The target is a VapC-family toxin from bacteria, the toxic half of a type II toxin-antitoxin pair; such toxins are typically ribonucleases held in check by a partner antitoxin. The binder is a nanobody, a single antibody domain that grips with three loops, CDR1, CDR2 and CDR3. Everything said here about structure and binding is computed, not measured. Residues are numbered sequentially along each chain.

Target sequence: MEKVIIDTDLYIDWINGGGHEDFLIQRPFLRYMSAVVLMELRAGASRQADRALVQRLYDTFARTGRLLNPSPSVFWEAGRVLLLLQRSFHYELKKRFPIINDVLIALTCREIGATLISRNVKDFKTIQRLVPFRLIAIE

Starting nanobody: DVQLVESGGGVVQPGGSLRLSCVASGYTFRFLGSGWYRQAPGKEREKVAHISYNGKTNYADSAKGRFTISRDESKNTVYLQMNSLRPEDTAAYYCRALLDFFTPAYWGQGTLVTVSS

Folding the sequences together gives this model.
């Protein structure tokens, strides 16, 4: 089975309208959860039902041993990638805080050999120019 | 052994109303998501309505303004209220429920809706 990590934006679409259920649940992927993705989902969960669902996501992936923190090596390499994004692609980290999370997610995918599934094509394609990782771009 | 059982289908005249019900047995937790699909003869199965874990709903364009999905969490039941029915609504209607993250969605056996004069 292909290892995958699902980006925050697909989970948001699913939470709000059931979108992308095939990628999240039905396809025979080996799904891992990024703690960074869960942090973003929890921070955006303004309704009680949304908070309850994010808790259920956390519990499910933690219980099965598929909830991943960025490793020290991922954080170290992220520093290099963020420097290059600023110098070569003019990202302003003070204005683009989510890019830090995107880099951590992408590098975690690289480290475990997982494919990232995301709708954020522009940012992840830019990161791909600096470090190789597999991406499935959803429209 | 989880089972989804639909009811409420039948024959109705154009402009009429029907209420479909889908009861999950053998399951005691809140659905992760549920919806109604339909398949007319010779057509692909299509989503009609969806209700998310958080209670948000969405509808196919052909159903907006006429159909309402709802649920009763205490009864593990999902409803589809169909108003202003048209002949093109004639189809087999299937309940679909997602009960857990690592388990494929469950489908009911279907209930037939016929709209004709």
């Amino acid at each position: 089975m292909e290892k995958v990590i699902i980006d925050t934006d697909l989970y948001i679409d699913w939470i709000n309208g059931g979108g992308h259920e095939d990628f999240l649940i039905q396809r025979p992927f080996l799904r891992y959860m990024s703690a960074v993705v869960l942090m973003e989902l929890r921070a955006g969960a303004s309704r009680q039902a949304d908070r309850a669902l994010v808790q259920r996501l956390y519990d499910t992936f933690a219980r099965t041993g598929r909830l991943l923190n960025p490793s020290p090596s991922v954080f170290w390499e992220a520093g290099r990638v963020l420097l290059l994004l600023q110098r070569s692609f003019h990202y302003e980290l003070k204005k683009r805080f989510p890019i830090i999370n995107d880099v951590l997610i992408a590098l975690t995918c690289r480290e475990i050999g997982a494919t990232l599934i995301s709708r954020n094509v522009k940012d992840f394609k830019t990161i791909q120019r600096l470090v190789p990782f597999r991406l499935i771009a959803i429209e | 052994d989880v089972q989804l059982v639909e009811s409420g289908g039948g024959v109705v005249q154009p402009g009429g109303s029907l209420r479909l019900s889908c009861v999950a047995s053998g399951y005691t937790f809140r659905f992760l998501g549920s919806g109604w699909y339909r398949q007319a003869p010779g057509k692909e199965r299509e989503k009609v309505a969806h209700i998310s874990y958080n209670g948000k709903t969405n509808y196919a364009d052909s159903a907006k303004g006429r159909f309402t999905i709802s649920r009763d969490e205490s009864k593990n039941t999902v409803y589809l209220q169909m108003n202003s029915l048209r002949p093109e609504d004639t189809a087999a209607y299937y309940c679909r429920a997602l009960l857990d993250f690592f388990t494929p969605a469950y489908w009911g056996q279907g209930t037939l809706v016929t709209v004709s004069s």

The site is mostly helical. Trp14, Ile15, Leu24, Ile25, Leu53 and Leu57 offer greasy surface, while Glu21 and Asp50 bring negative charge and Arg47, Arg56 and Arg66 positive charge. In the starting model, CDR3 lays Phe101 over Trp14, Arg56, Leu57 and Thr60, CDR2 reaches Ile15 through Asp50, and CDR1 works around Arg56. Each step below mutates the parent, meaning the best design so far.

Step 1 combines F29H in CDR1 with S52A in CDR2. Phe29 has no steady contact with the target; Ser52 hydrogen-bonds to the backbone of the target's Ile15. The calculation favors the pair, which becomes the parent. Ala52 gives up that hydrogen bond and only grazes Ile15 and Asn16, while the binder's Asp100 gains a salt bridge with Arg56. That new charge pairing may help, but the contacts don't show what each mutation contributes.

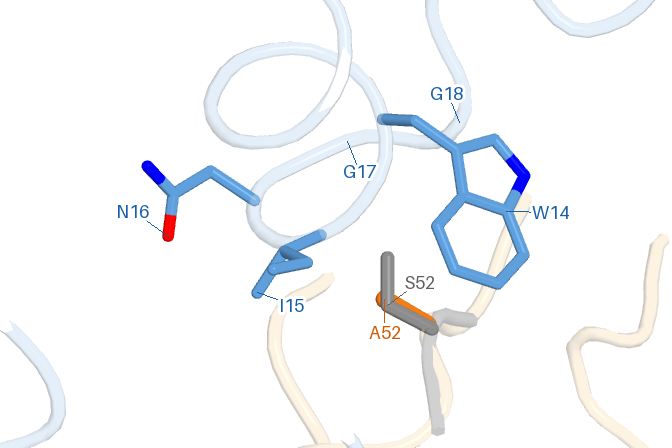
S52A in CDR2, with the old side chain gray, the new one orange and target residues Trp14, Ile15, Asn16, Gly17 and Gly18 blue. These views use one predicted model apiece and draw its polar contacts as dashes; only those that persist from model to model count as bonds in the text.

Step 2 changes CDR3 twice, F101M and T103W. Phe101 packs against Trp14, Arg56, Leu57 and Thr60, whereas Thr103 lies at the edge, near Ile25 and Gln26. The result is a large predicted loss, and the parent stays. The model no longer settles on a reliable binding arrangement, so there are no new contacts to read. Losing an aromatic ring at 101 or adding a bulky one at 103 could be responsible.

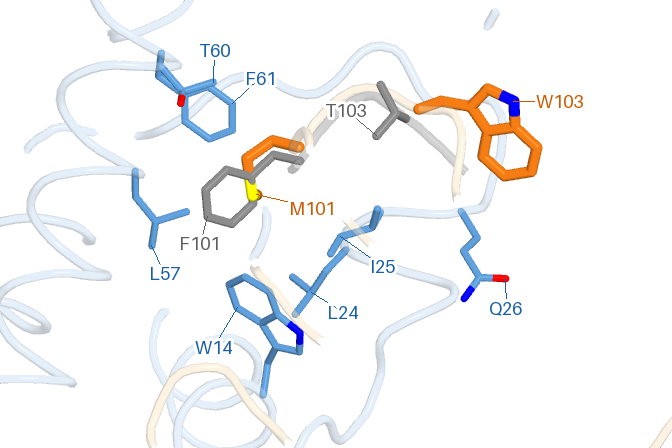
F101M and T103W beside target residues Trp14, Leu24, Ile25, Gln26, Leu57, Thr60 and Phe61.

Step 3 joins R30K in CDR1 to K56N in CDR2. Arg30 hydrogen-bonds to Arg56 through its backbone; Lys56 packs against Asn16 and hydrogen-bonds to it. This is a predicted gain, and both mutations are carried forward. Lys30 keeps the backbone bond. Asn56 now hydrogen-bonds to the backbone of Asn16 and to Arg47, a positive residue that a neutral, polar side chain probably suits better than lysine.

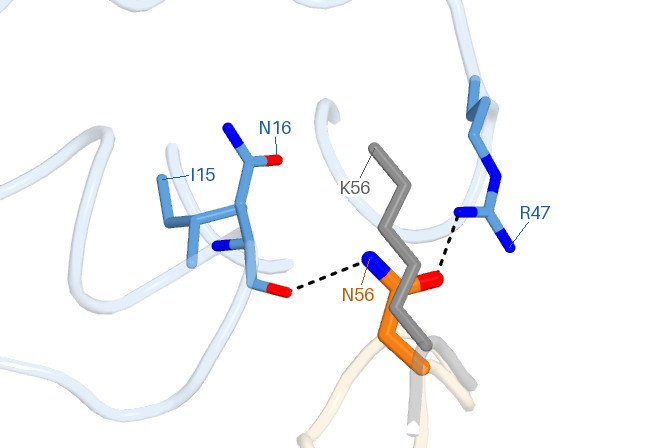
K56N in CDR2, near target residues Ile15, Asn16 and Arg47.

Step 4 makes three mutations: A52N and N56K in CDR2, and L98R in CDR3. Ala52 sits lightly against Ile15, Asn56 holds Asn16 and Arg47, and Leu98 packs on Trp14, Glu21 and Ile25. The calculation strongly disfavors the trio, and the parent is kept. With no dependable pose, blame can't be assigned, though a charged arginine in place of Leu98 is a plausible problem beside Trp14 and Ile25.

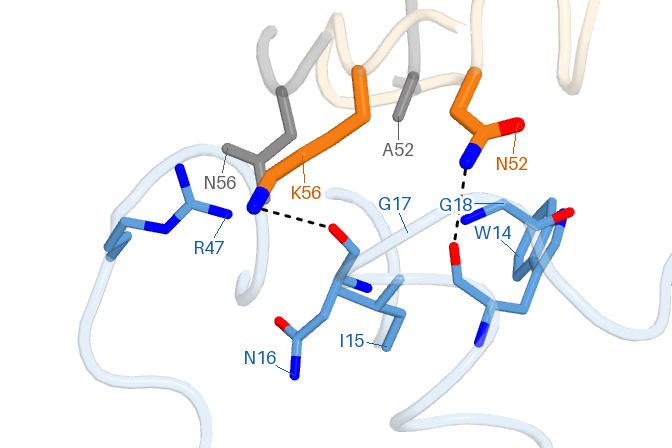
A52N and N56K in CDR2, with target residues Trp14, Ile15, Asn16, Gly17, Gly18 and Arg47.

Step 5 touches all three loops with K30S, N54R and F102D. Lys30 contributes its backbone bond to Arg56. Asn54 hydrogen-bonds to Ile15, Arg47 and Asp50 and packs on Ala49, and Phe102 packs on Thr60, Phe61 and Thr64. The combination is favored and becomes the parent. Ser30 keeps the backbone bond, Arg54 forms a salt bridge with Asp50 despite lying close to Arg47, and Asp102 forms one with Arg66. The salt bridge between Asp100 and Arg56 disappears. Opposite charges now meet at two places, a likely reason for the gain, though the three mutations are not separated.

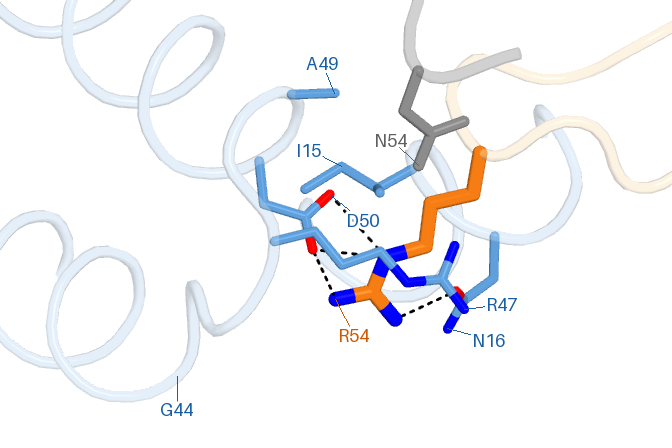
N54R in CDR2, facing target residues Ile15, Asn16, Gly44, Arg47, Ala49 and Asp50.

Step 6 pairs H50Q in CDR2 with T103S in CDR3. His50 rests lightly near Gly17 and Gly18, and Thr103 near Ile25. Here the calculation predicts another gain, and the parent is updated. Gln50 hydrogen-bonds to the backbone of Gly17, while Ser103 stays about where Thr103 was. The added polar contact is the likelier contributor.

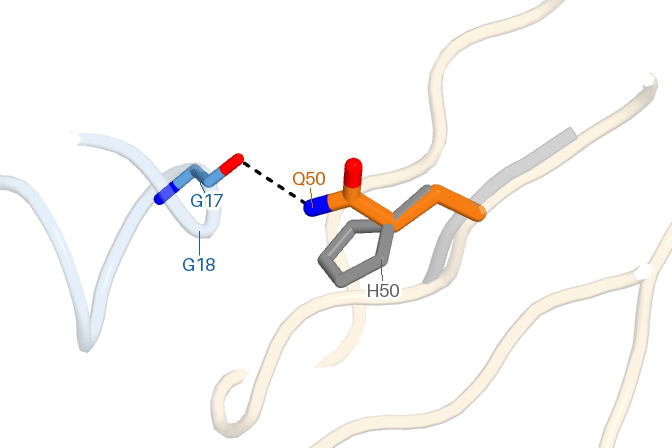
H50Q in CDR2, next to target residues Gly17 and Gly18.

Step 7 tries A52N and R54T in CDR2 with R96P in CDR3. Ala52 packs on Gly17, Arg54 pairs with Asp50, and Arg96 forms a salt bridge with Glu21. The set is strongly disfavored, so the parent remains. The model finds no trustworthy pose. Removing two positive charges that face acidic residues is a reasonable explanation, but Asn52 may also matter.

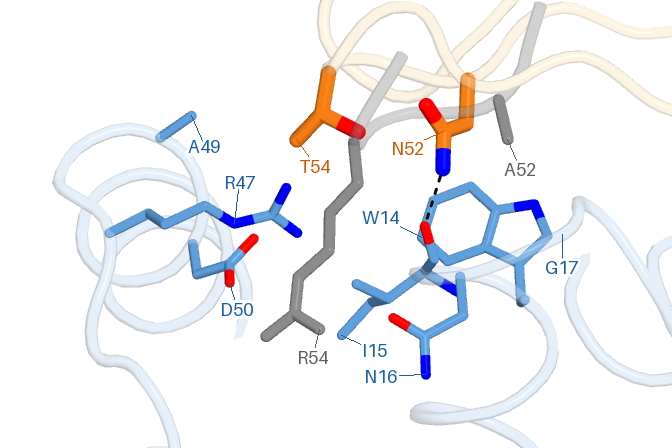
A52N and R54T in CDR2, with target residues Trp14, Ile15, Asn16, Gly17, Arg47, Ala49 and Asp50.

Step 8 introduces Y27R in CDR1 and Y53D in CDR2. Tyr27 hydrogen-bonds to Arg56. Tyr53 packs on Ile15, Ala49 and Leu53, and its side chain hydrogen-bonds to the backbone of Ala49. A large predicted loss follows, and the parent holds. Again no clear pose emerges. Aspartate is small and charged, so it probably can't replace tyrosine against Ile15 and Leu53; the part played by Arg27 is unknown.

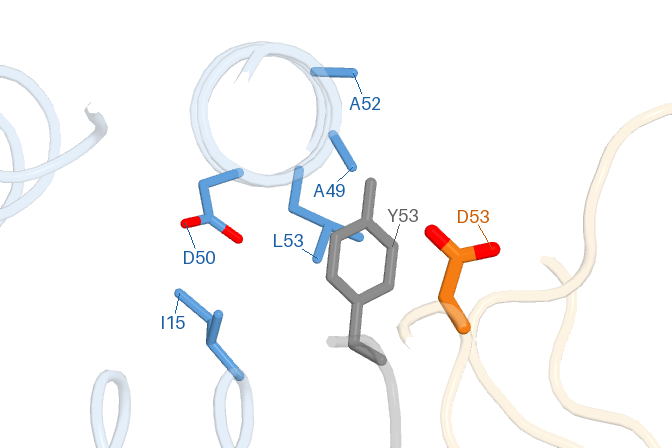
Y53D in CDR2, near target residues Ile15, Ala49, Asp50, Ala52 and Leu53.

Step 9 swaps in N56E and L98K. Asn56 hydrogen-bonds to the backbone of Asn16; Leu98 packs on Trp14, Glu21 and Ile25. The calculation disfavors this pair by a wide margin, leaving the parent in place. Glu56 trades its hydrogen bond for packing on Gly17, and Lys98 touches only Ile25, with no salt bridge to Glu21. Lysine's charge likely sits poorly on this greasy patch.

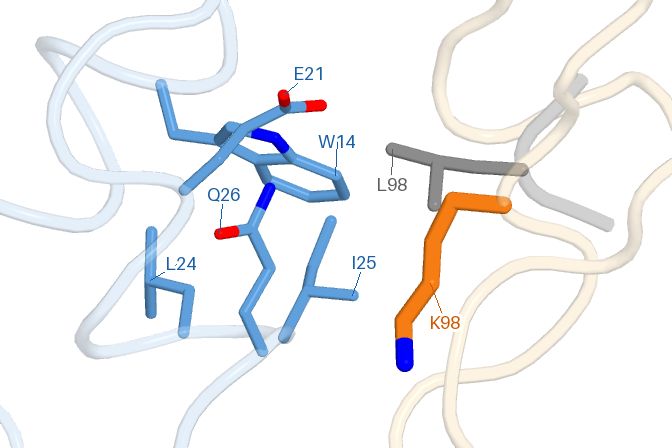
L98K in CDR3, with target residues Trp14, Glu21, Leu24, Ile25 and Gln26.

Step 10 alters CDR3 with L98V and F101D. Leu98 has the contacts just described, and Phe101 packs on Trp14, Leu53, Arg56 and Leu57. The prediction is far worse, and the parent stands. Val98 touches the same three residues as leucine, but Asp101 keeps only Leu57 from the old set and adds a backbone hydrogen bond to Arg31. The lost aromatic packing is the likelier cause.

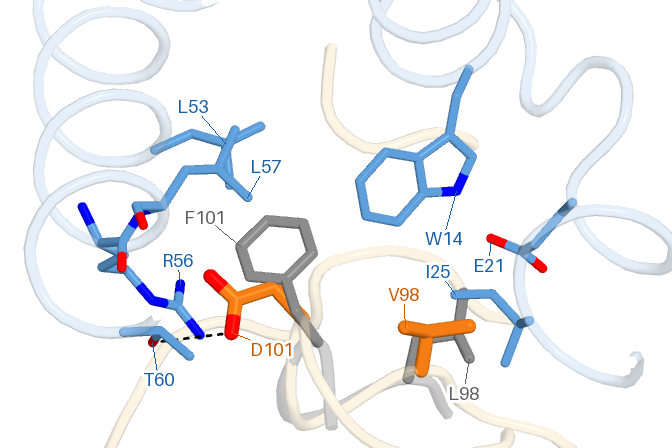
L98V and F101D in CDR3, around target residues Trp14, Glu21, Ile25, Leu53, Arg56, Leu57 and Thr60.

Step 11 trims two side chains, L32I in CDR1 and Y53V in CDR2. Leu32 packs on Trp14 and Arg56, while Tyr53 covers Ile15, Ala49 and Leu53 and bonds to the backbone of Ala49. Another large predicted loss leaves the parent unchanged. Ile32 loses Arg56, and Val53 keeps Ile15 and Leu53 but loses Ala49 entirely. Greasiness alone may not replace tyrosine's size and polar group.

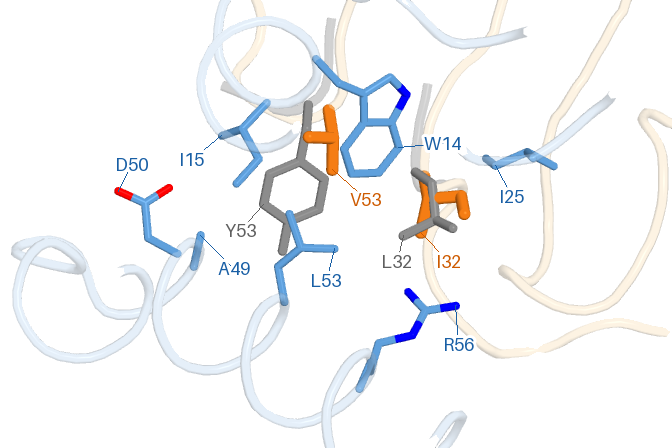
L32I and Y53V, near target residues Trp14, Ile15, Ile25, Ala49, Asp50, Leu53 and Arg56.

Step 12 returns to CDR3 with L98I and F101S, at the same leucine and phenylalanine contacts. This pair is disfavored, though less severely than many others, and isn't adopted. Ile98 retains all of leucine's contacts. Ser101 merely brushes Leu24, Ile25, Leu57 and Thr60, so the missing bulk at 101 is the probable weakness.

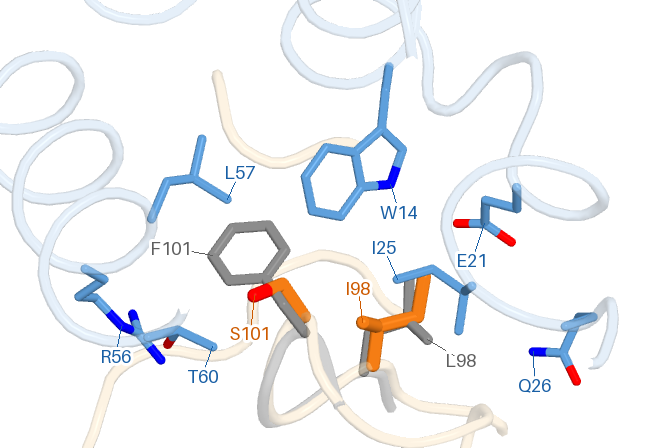
L98I and F101S in CDR3, with target residues Trp14, Glu21, Ile25, Gln26, Arg56, Leu57 and Thr60.

Step 13 sets Y53S beside S103A. Tyr53 has its packing and its bond to Ala49; Ser103 only skims Ile25. The calculation strongly disfavors the change, and the parent persists. Ser53 reaches only Trp14, while Ala103 sits much as Ser103 did. That points to the loss of tyrosine's large ring.

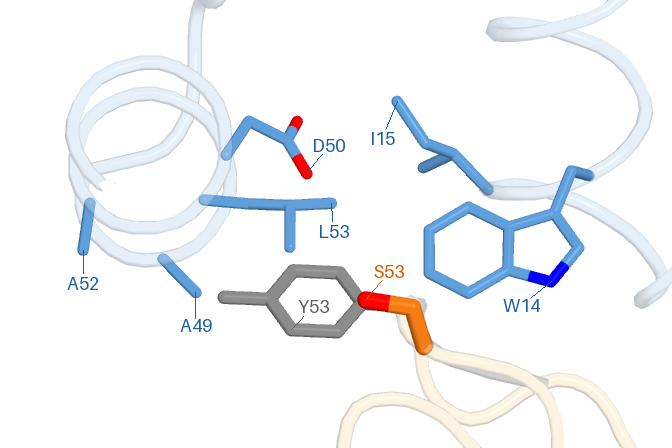
Y53S in CDR2, facing target residues Trp14, Ile15, Ala49, Asp50, Ala52 and Leu53.

Step 14 combines S30R with L98R. Ser30 offers its backbone bond to Arg56, and Leu98 its packing on Trp14, Glu21 and Ile25. The outcome is a large predicted loss, so the parent is retained. Arg30 keeps the backbone bond. Arg98 even gains a salt bridge with Glu21, but loses Trp14; one charge pair apparently doesn't make up for the rest.

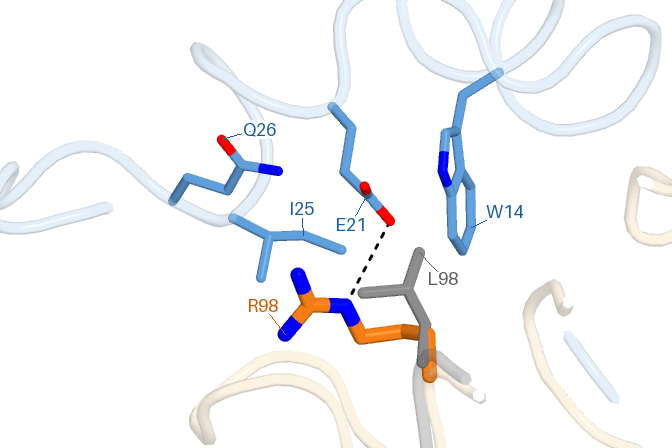
L98R in CDR3, near target residues Trp14, Glu21, Ile25 and Gln26.

Step 15 tests Y53F, which removes only tyrosine's hydroxyl, together with L99D in CDR3. Tyr53 packs and hydrogen-bonds as before; Leu99 bonds to Arg56 through its backbone. The pair is heavily disfavored and goes no further. Phe53 keeps all the packing but loses the bond to Ala49, and Asp99 keeps its backbone bond. Contacts from Tyr27, Leu32 and Gln50 also weaken, and the two mutations can't be told apart.

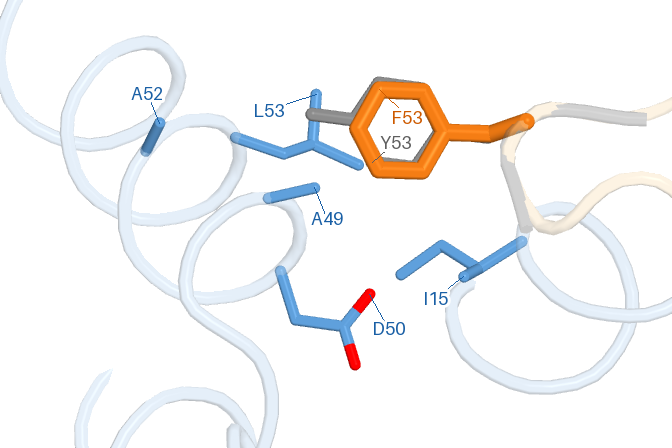
Y53F in CDR2, with target residues Ile15, Ala49, Asp50, Ala52 and Leu53.

Step 16 puts L99I next to D100R in CDR3. Leu99 gives the backbone bond to Arg56, and Asp100 lies loosely near Ile25. The calculation sees practically no difference, and the parent is kept. Ile99 preserves the bond and Arg100 has no steady contact. Asp102 swaps its salt bridge with Arg66 for packing on Thr60, which suggests that this salt bridge is not decisive.

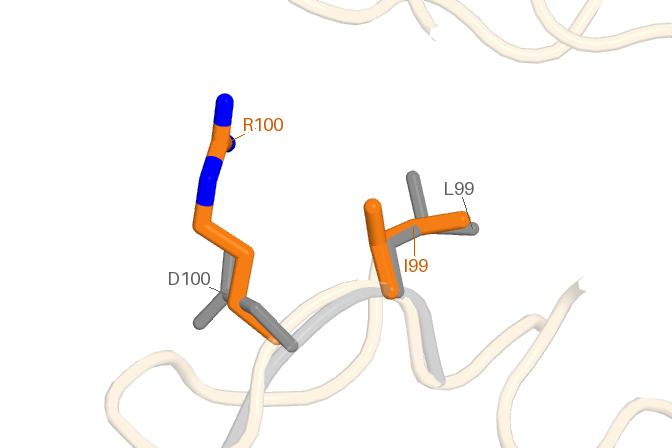
L99I and D100R in CDR3, where no target residue is close enough to be drawn.

Step 17 applies Y53R and N58L within CDR2. Tyr53 makes its usual contacts, and Asn58 lies lightly against Gly17. This too is a large predicted loss, and the parent survives. Arg53 still packs on Ile15 and Leu53 but loses Ala49, and Leu58 has no steady contact. Arginine is long, yet it lacks tyrosine's aromatic ring.

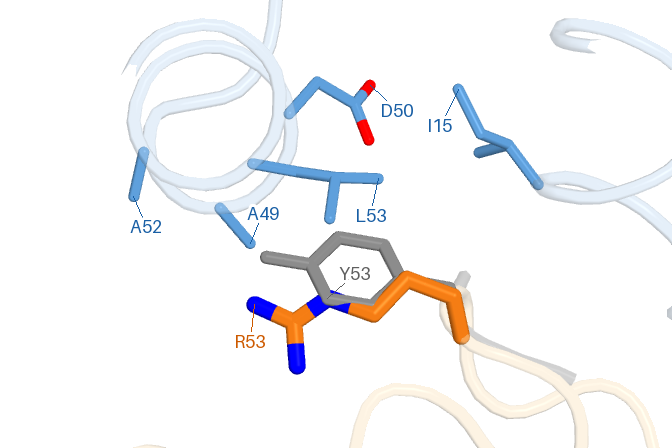
Y53R in CDR2, beside target residues Ile15, Ala49, Asp50, Ala52 and Leu53.

The best design overall is therefore the one from step 6. It is predicted to be far better than the start, with moderate confidence in its modelled interface.

Final nanobody: DVQLVESGGGVVQPGGSLRLSCVASGYTHSFLGSGWYRQAPGKEREKVAQIAYRGNTNYADSAKGRFTISRDESKNTVYLQMNSLRPEDTAAYYCRALLDFDSPAYWGQGTLVTVSS

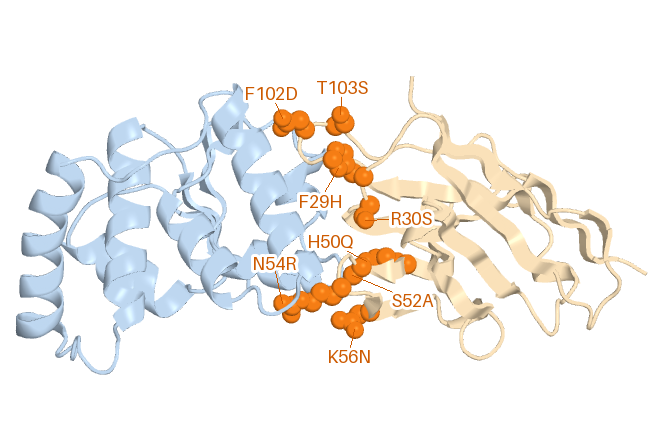
The whole final complex, with the target pale blue, the binder pale orange and the side chains that differ from the start shown as orange spheres.

What the predictions favor for this target is a greasy, aromatic core with polar and charged contacts around it. Tyrosine at 53 looks central: Asp, Val, Ser, Phe and Arg all come with large predicted losses, although always alongside a second mutation. Position 101 appears to need phenylalanine, since Met, Asp and Ser all accompany losses. Position 98 suits leucine. Val and Ile keep its contacts but were tried only with a damaged 101, while Lys and Arg are best avoided.

Around that core, Arg54 facing Asp50 and Arg96 facing Glu21 match charge well, and Asn56 and Gln50 offer neutral, polar groups to the backbone of Asn16 and Gly17. Asp102 can pair with Arg66, but seems dispensable. Small Ala52 is a sensible default; asparagine there appears only in failed combinations. Positions 30 and 99 work through their backbones, so their side chains seem freer: Arg, Lys and Ser all keep the bond at 30, and Ile matches Leu at 99, while Asp99 remains unresolved. Above all, the predictions advise against trading the large side chains at 53 and 101 for small or charged ones.